The target is the DNA-binding protein VF530 from an unclassified Pseudoalteromonas, possibly a single domain of it.

Target sequence: MSAKEIYQNNPLQGVKLETILNELVDHFGWEILHAYLQINCFKKNPSILSSLKFLRKTQWAKEKIESFYMYKLLGYPKADDEQFQLPPRDRVVPSHHKARGPANLSLDDAQKLQEKKSKVARRFNSTPDNPWGQ

Starting nanobody, numbered sequentially along the chain: QVQLVESGGGLVQPGGSLRLSCAASGFTLYYYDVYWVRQAPGKGPEWLSHMESMSETAKYTDSVKGRFTISRDNAKNTLYLQMNSLKPDDTAVYYCVAAVFRDGLLEYWGQGTQVTVSS

Structure prediction before any mutation:
Amino acid sequence: MSAKEIYQNNPLQGVKLETILNELVDHFGWEILHAYLQINCFKKNPSILSSLKFLRKTQWAKEKIESFYMYKLLGYPKADDEQFQLPPRDRVVPSHHKARGPANLSLDDAQKLQEKKSKVARRFNSTPDNPWGQ
Amino acid sequence: QVQLVESGGGLVQPGGSLRLSCAASGFTLYYYDVYWVRQAPGKGPEWLSHMESMSETAKYTDSVKGRFTISRDNAKNTLYLQMNSLKPDDTAVYYCVAAVFRDGLLEYWGQGTQVTVSS
């Protein structure tokens, strides 16, 4: 089996930023997108035009929506550890990975995720008796 | 393979400044939540600052807000903590931590760097 038969074209290849944003907004809406991505221009008076202007200038935000599109809207399996180290558009995608469709997301799910990120001690609660252990 | 290495600690007088560095290798720091944590003698660890993955936004605990600044240089794969107006109470071992939640919590810790603030 050749290397090309083991891998597929990255699903983001050739997909414009405007297309990504429109599809994300159409499916999830601005409120869910802001809750998960923490992009301020998605919160107050959001629009496709204003958001595209920001995204085109802001690499971190661009990568956030690209990742969200691939893994939450299209529903691809998460990248392996090596590919996780690369920008979403640069990742090599196994040919057996399939789009599973949109995740079912809620504001409560977004809040739970942000709580995990904000509290180091909470993440340590899932470890043995020494959460600060070296 | 994966490694975090802190540096820049030392002895400094009250009111002084230090800049801590945390060089990451074997992974791309940008895609991880990153933290500065310190542990003073006889105390538990204290969370100081957090910068989210793929973000320029930083958060601080009240005791260091306005005095300490976290920053990240993605080209150098390095995290920094600029510490100003240092006090004896800031004496501790300082750790950088990189974390991600993928298949459960994955955390990497540096070895720590000693900061001592005394006259």
């Amino acid at each position: 089996m050749s290397a090309k038969e083991i891998y597929q074209n990255n699903p983001l290849q050739g997909v414009k930023l405007e297309t990504i944003l429109n599809e994300l907004v159409d499916h999830f809406g601005w409120e869910i997108l802001h809750a998960y991505l923490q992009i301020n221009c998605f919160k107050k008076n959001p629009s496709i035009l204003s958001s595209l202007k920001f995204l085109r200038k802001t690499q971190w935000a661009k990568e956030k929506i690209e990742s969200f599109y691939m893994y939450k809207l299209l529903g691809y399996p998460k990248a392996d550890d090596e590919q996780f180290q690369l920008p979403p558009r640069d990742r090599v995608v196994p040919s057996h990975h399939k789009a599973r469709g949109p995740a079912n997301l809620s504001l409560d799910d977004a809040q739970k995720l942000q709580e995990k990120k904000s509290k180091v001690a909470r993440r340590f609660n899932s470890t043995p008796d020494n959460p600060w252990g070296q | 393979q994966v490694q975090l290495v802190e540096s820049g600690g030392g002895l400094v007088q009250p009111g002084g400044s230090l800049r801590l560095s945390c060089a990451a290798s074997g992974f791309t720091l940008y895609y991880y939540d990153v933290y500065w944590v310190r542990q003073a003698p006889g105390k538990g660890p204290e969370w100081l600052s957090h910068m989210e993955s793929m973000s320029e936004t930083a958060k601080y605990t009240d005791s260091v807000k306005g005095r300490f600044t976290i920053s990240r240089d993605n080209a150098k794969n390095t995290l920094y903590l600029q510490m100003n107006s240092l006090k004896p109470d800031d004496t501790a071992v300082y750790y950088c931590v990189a974390a991600v939640f993928r298949d459960g919590l994955l955390e990497y810790w540096g070895q720590g760097t000693q900061v001592t603030v005394s006259s």

All structures and binding changes here are computed predictions, not laboratory measurements.

## Design 1: Y31R and L106R

For the Y31R/L106R variant, predicted affinity improves. In CDR1, Tyr31 hydrogen-bonds to the target's Glu63 and rests against Phe84, Gln85 and Leu86. Arg31 makes a salt bridge with Glu63 and hydrogen-bonds to the backbone of the other three, though it lies near the target's like-charged Arg91. In CDR3, Leu106 has no stable contact, whereas Arg106 pairs with the target's Asp81.

Both arginines find acidic partners, but they arrive together and the pose shifts, so neither can take sole credit. This design becomes the parent, the best so far, on which further swaps are made.

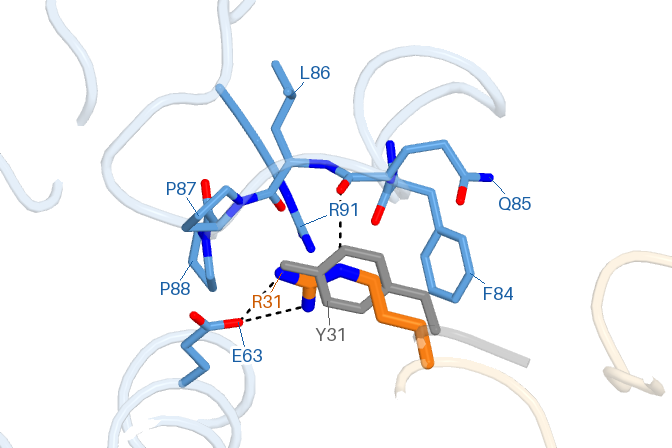
Y31R, with the old side chain gray, the new one orange and target residues, including Glu63, Phe84, Gln85 and Arg91, blue. Dashes in these pictures mark polar contacts in a single prediction; the text follows the consensus of the predictions, so the two can differ.

## Design 2: E56D

Introducing E56D leaves predicted affinity about the same. Glu56 in CDR2 only grazes the target's Trp60, as does the shorter Asp56. Shortening an acid that is so little engaged probably costs little. The parent stays.

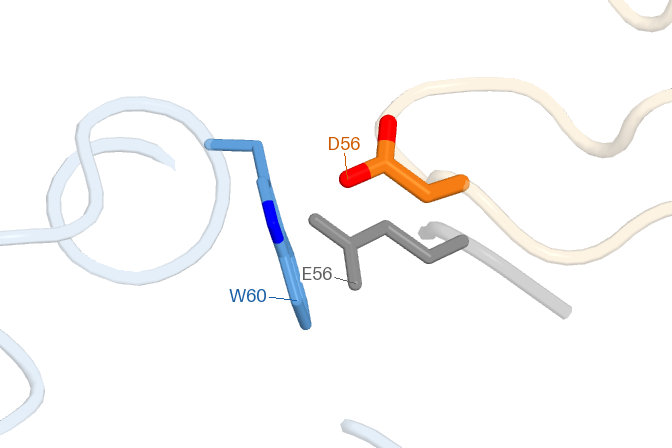
E56D beside the target's Trp60.

## Design 3: M54H and R106D

Following M54H and R106D, the binder is predicted to bind far more weakly. Met54 in CDR2 lies against the target's Trp60, Glu63 and Lys64, while His54 keeps only Lys64. Asp106 loses the salt bridge to the target's Asp81, as expected when an acid replaces a base. Either swap could be responsible, and new contacts elsewhere do not compensate. Both are dropped.

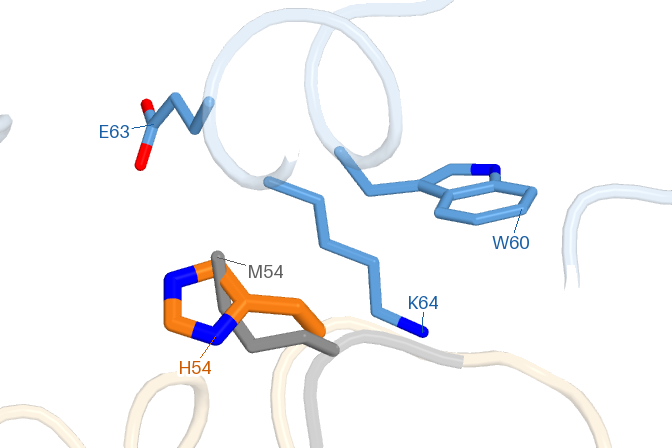
M54H with the target's Trp60, Glu63 and Lys64.

## Design 4: M54T

For the M54T variant, modelled affinity declines sharply. Thr54 only brushes the target, giving up methionine's packing and its backbone hydrogen bond to Lys64. The binder's Thr28 also stops packing against the target's Gln85. A short, branched side chain probably cannot span the surface that methionine covers, and Met54 stays.

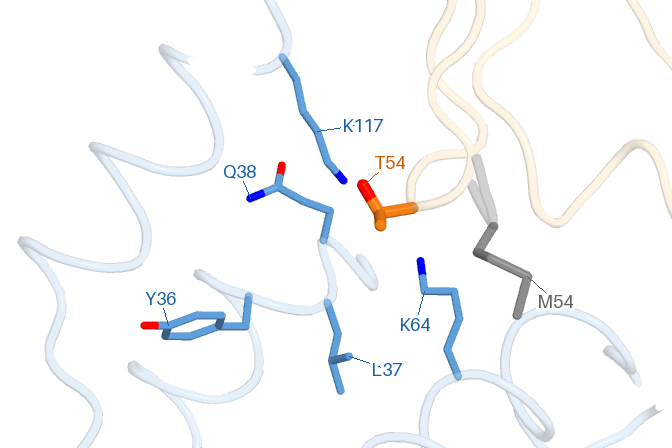
M54T near the target's Tyr36, Leu37, Gln38 and Lys64, with the old binder laid onto the new pose.

## Design 5: Y32I and Y35A

Introducing Y32I and Y35A greatly decreases predicted affinity. In the parent, Tyr32 sits against the target's Phe84 and hydrogen-bonds to Gln85, while Tyr35 covers the target's Val120 and Phe124. The variant has no reliable pose, so its contacts cannot be read. Removing aromatic rings from two hydrophobic patches is a plausible cause, though their shares are unknown. Both tyrosines remain.

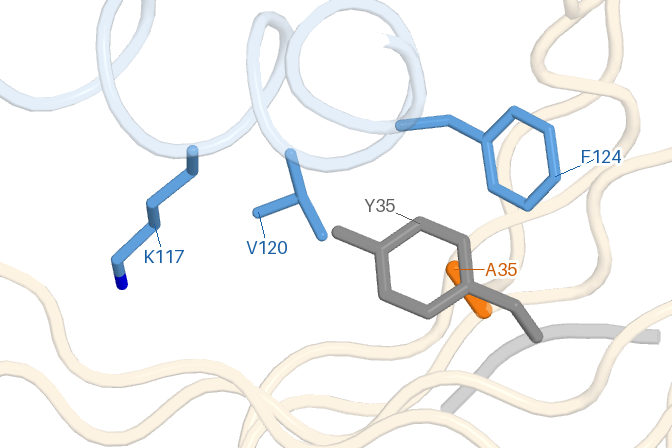
Y35A with the target's Lys117, Val120 and Phe124.

## Design 6: M54Q

Following M54Q, the binder is expected to bind about as strongly as before. Gln54 loses the target's Glu63 but keeps the packing on Trp60 and Lys64 and the backbone hydrogen bond to Lys64. The binder's Asp33 also gains a salt bridge to the target's Lys117. Glutamine is neutral and resembles methionine in length and flexibility, which may be why it serves where threonine does not. The parent is unchanged.

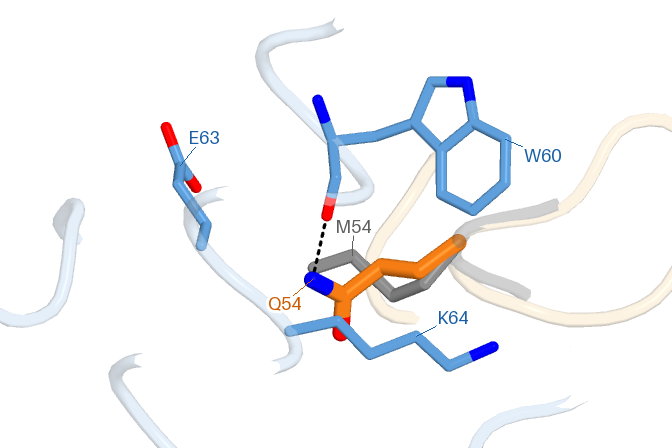
M54Q with the target's Trp60, Glu63 and Lys64.

## Design 7: A99T

For the A99T variant, computed affinity improves. Ala99 in CDR3 makes no lasting contact, but Thr99 reaches the target's Val120. The slightly larger side chain probably fills a gap beside this hydrophobic helix residue. This design is the new parent.

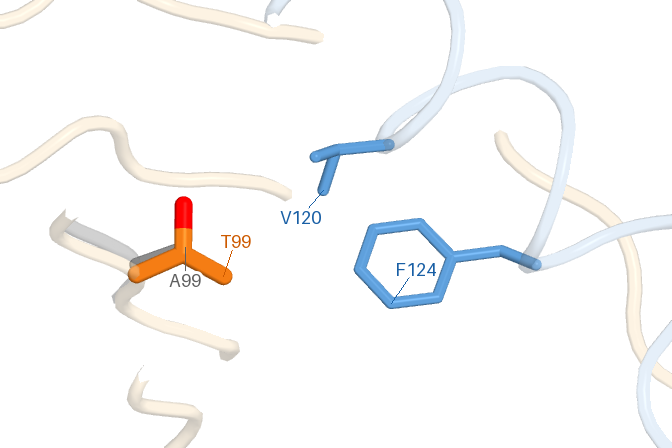
A99T near the target's Val120 and Phe124.

## Design 8: Y30V

Introducing Y30V increases predicted affinity. Tyr30 in CDR1 leans on the target's Trp60 and Glu63 and hydrogen-bonds to the latter, whereas Val30 scarcely reaches Trp60. These local losses do not explain the gain.

Elsewhere, the binder's Glu56 gains a hydrogen bond to Trp60, and its Asp33 a salt bridge to the target's Lys117. Removing the bulky ring may let the loops settle more favorably. Val30 is carried forward.

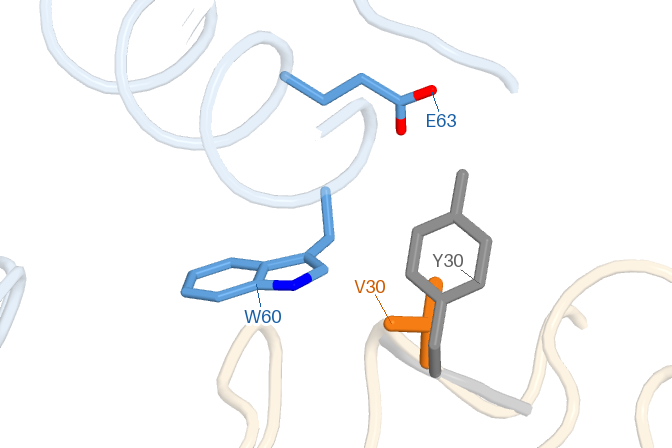
Y30V beside the target's Trp60 and Glu63.

## Design 9: Y32L

Following Y32L, predicted binding is much weaker. Leu32 keeps neither tyrosine's packing on the target's Phe84 nor its hydrogen bond to Gln85. The binder's Phe27 now touches both residues, but Thr28 and Arg31 lose hydrogen bonds involving Gln85, and Asp33 loses its salt bridge.

Hydrophobicity alone seems insufficient here. Tyrosine's ring and hydroxyl probably help position the whole loop, a reading consistent with the earlier Ile32 variant. Tyr32 stays.

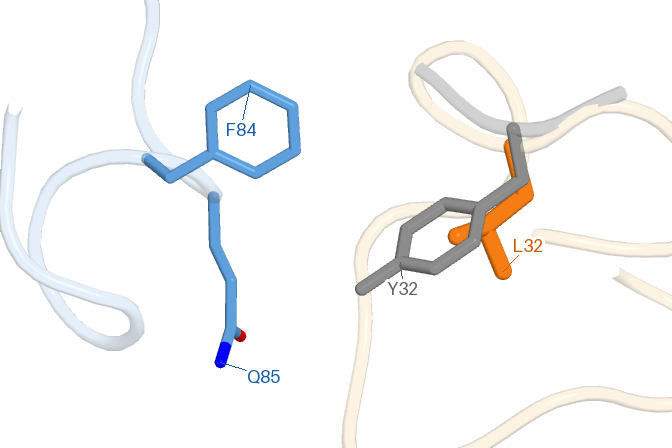
Y32L with the target's Phe84 and Gln85.

## Design 10: S55V and F101W

For the S55V/F101W variant, predicted affinity falls steeply. Ser55 and Val55 both merely skim the target near Trp60. In CDR3, Phe101 lies against the target's Lys116 and Val120, but Trp101 keeps only Lys116. Farther away, the binder's Arg31, Asp33 and Trp109 lose contacts. The larger ring may fit the helix poorly, although the valine could also contribute. Neither swap is kept.

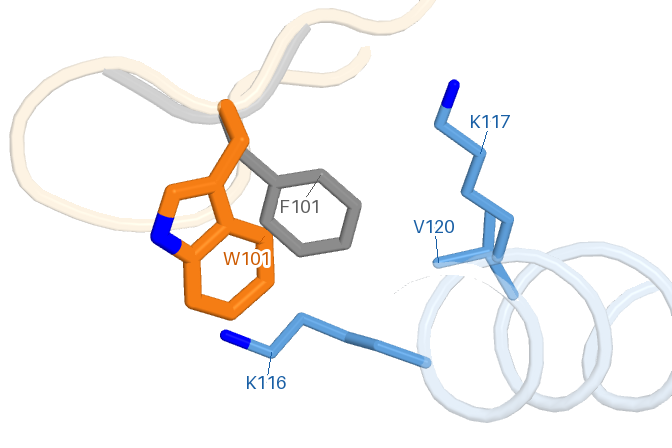
F101W with the target's Lys116, Lys117 and Val120.

## Design 11: E107W

Introducing E107W greatly reduces modelled affinity. Glu107 in CDR3 forms a salt bridge with the target's Arg123, which Trp107 exchanges for packing on Phe124. The binder's Tyr95 gains the target's Trp132, but Asp33, Trp47 and Phe101 each lose an interaction. Added aromatic surface apparently cannot replace the charge pair, and its bulk may unsettle the neighbors. Glu107 remains.

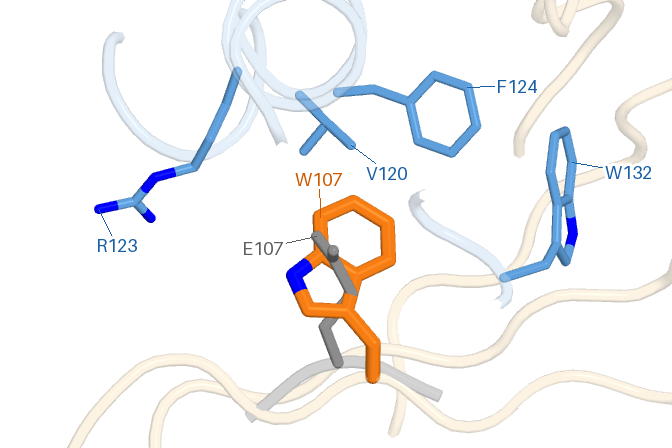
E107W among the target's Val120, Arg123, Phe124 and Trp132.

## Design 12: S53W and S55V

Following S53W and S55V, the binder is predicted to bind far less tightly. Both CDR2 serines are only in glancing contact with the target. Trp53 packs against the target's Lys64, while Val55 has no steady partner. Between them, Met54 loses its packing on the target's Glu63 and its backbone hydrogen bond to Lys64.

Larger flanking residues may displace Met54. S55V appears in both this design and Design 10, but never alone, so its role is unresolved. The serines stay.

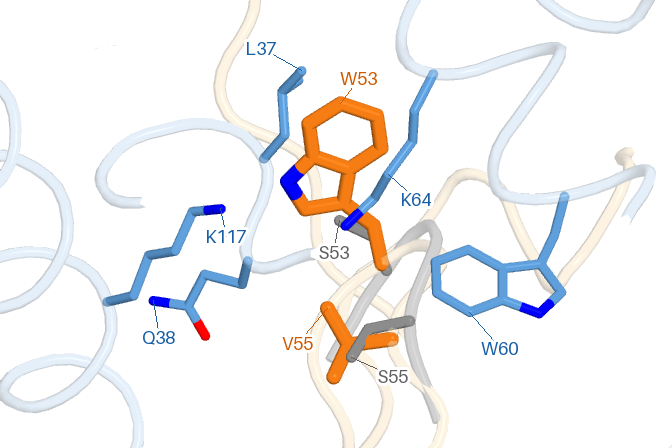
S53W and S55V near the target's Trp60, Lys64 and Lys117.

## Design 13: R102I

For the R102I variant, computed affinity drops sharply. Arg102 in CDR3 pairs with the target's Asp81, hydrogen-bonds to the Ala79 backbone and rests on Phe84. Ile102 barely reaches Asp81, and the neighboring binder residue Asp103 loses its salt bridge to the target's Lys78. Isoleucine lacks the reach, charge and hydrogen-bond donors that this site seems to use. The parent stands.

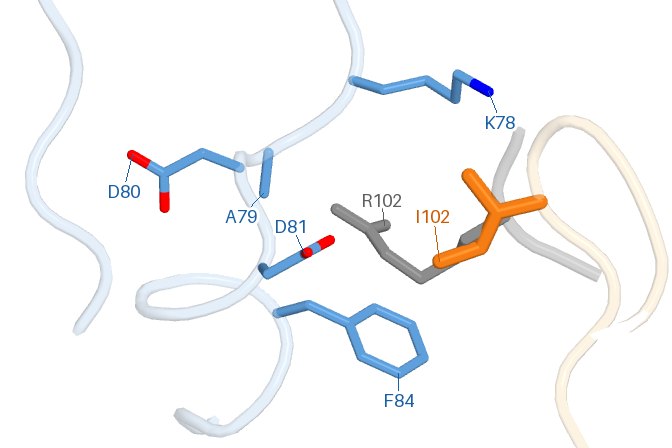
R102I with the target's Lys78, Ala79, Asp81 and Phe84.

## Design 14: D33E

Introducing D33E leaves predicted affinity essentially unchanged. Like Asp33, Glu33 packs against the target's Lys117 and forms a salt bridge with it. The flexible lysine can probably accommodate either length of acid. The parent keeps Asp33.

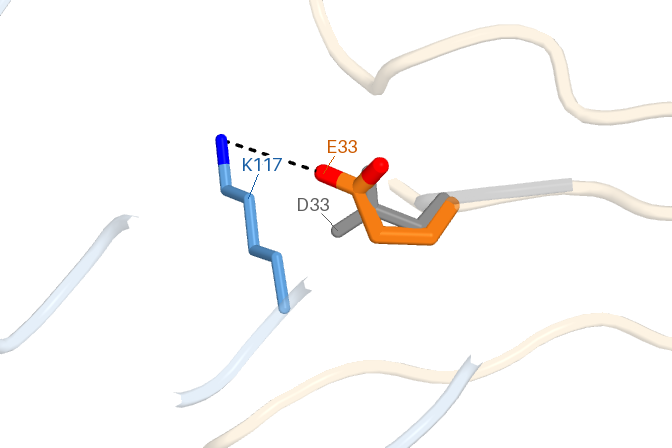
D33E beside the target's Lys117.

## Design 15: R102V

Following R102V, binding is expected to be far weaker. Val102 only grazes the target's Lys78 and Asp81, replacing none of arginine's polar contacts or packing. Together with the isoleucine variant, this suggests that a short, branched hydrophobe is a poor match for this acidic site. Arg102 is retained.

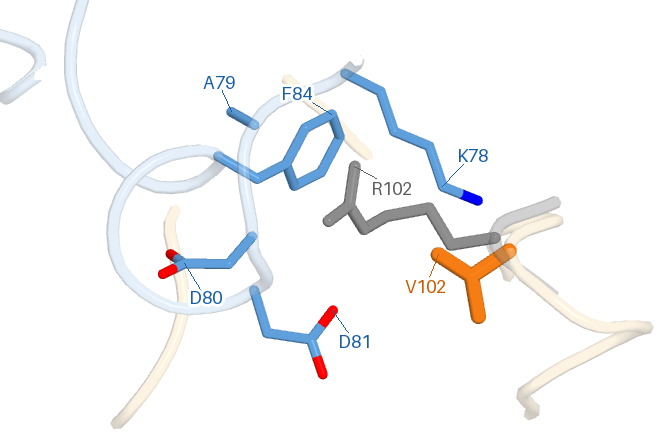
R102V with the target's Lys78, Ala79, Asp81 and Phe84.

## Design 16: M54K

For the M54K variant, predicted affinity declines greatly. No trustworthy pose emerges, so nothing can be said about lysine's contacts in place of methionine's on the target's Trp60, Glu63 and Lys64. Lysine has the length, but may bring an unfavorable positive charge close to Lys64. Across the swaps here, the position appears to prefer a long, flexible, neutral side chain. Met54 stays.

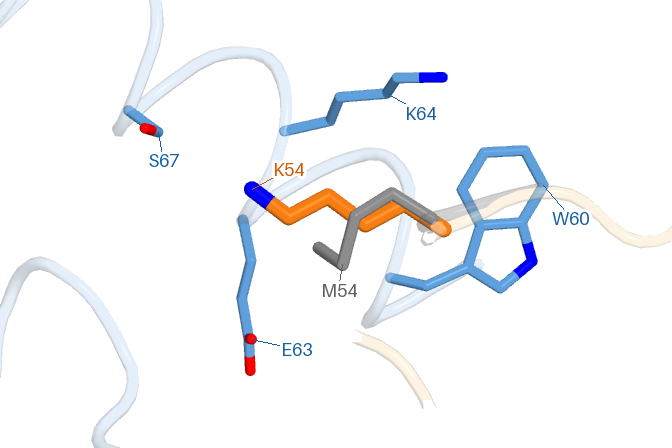
M54K near the target's Trp60, Glu63 and Lys64, with the variant laid onto the earlier design's pose.

## What the predictions favor

The best design is Design 8, carrying Y30V, Y31R, A99T and L106R. It has a confidently modelled interface and is predicted to bind far better than the starting nanobody.

Final sequence: QVQLVESGGGLVQPGGSLRLSCAASGFTLVRYDVYWVRQAPGKGPEWLSHMESMSETAKYTDSVKGRFTISRDNAKNTLYLQMNSLKPDDTAVYYCVATVFRDGLREYWGQGTQVTVSS

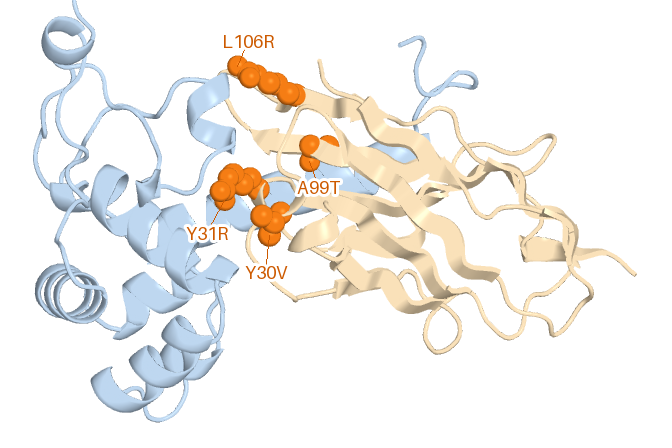
The final complex, with the target pale blue, the binder pale orange and side chains that differ from the start as orange spheres.

The predictions favor matched charges. The binder's Arg31 meets the target's Glu63, and its Arg102 and Arg106 meet Asp81. Binder acids at 33, 103 and 107 pair with the target's Lys117, Lys78 and Arg123 respectively, with either aspartate or glutamate serving at 33.

Packing matters alongside charge. The target's Phe84 and Gln85 favor tyrosine at binder position 32, and its Trp60 and Lys64 favor methionine or glutamine at 54. The target's Val120 and Phe124 are covered by a group that includes the binder's Tyr35, Thr99, Phe101 and framework tryptophans 47 and 109. At binder position 30, valine is preferred to tyrosine.

The predictions argue against short hydrophobes at 102, leucine at 32, threonine or lysine at 54, and tryptophan at 107. Added bulk at 53, 55 and 101 also warrants caution, although that evidence comes only from paired swaps.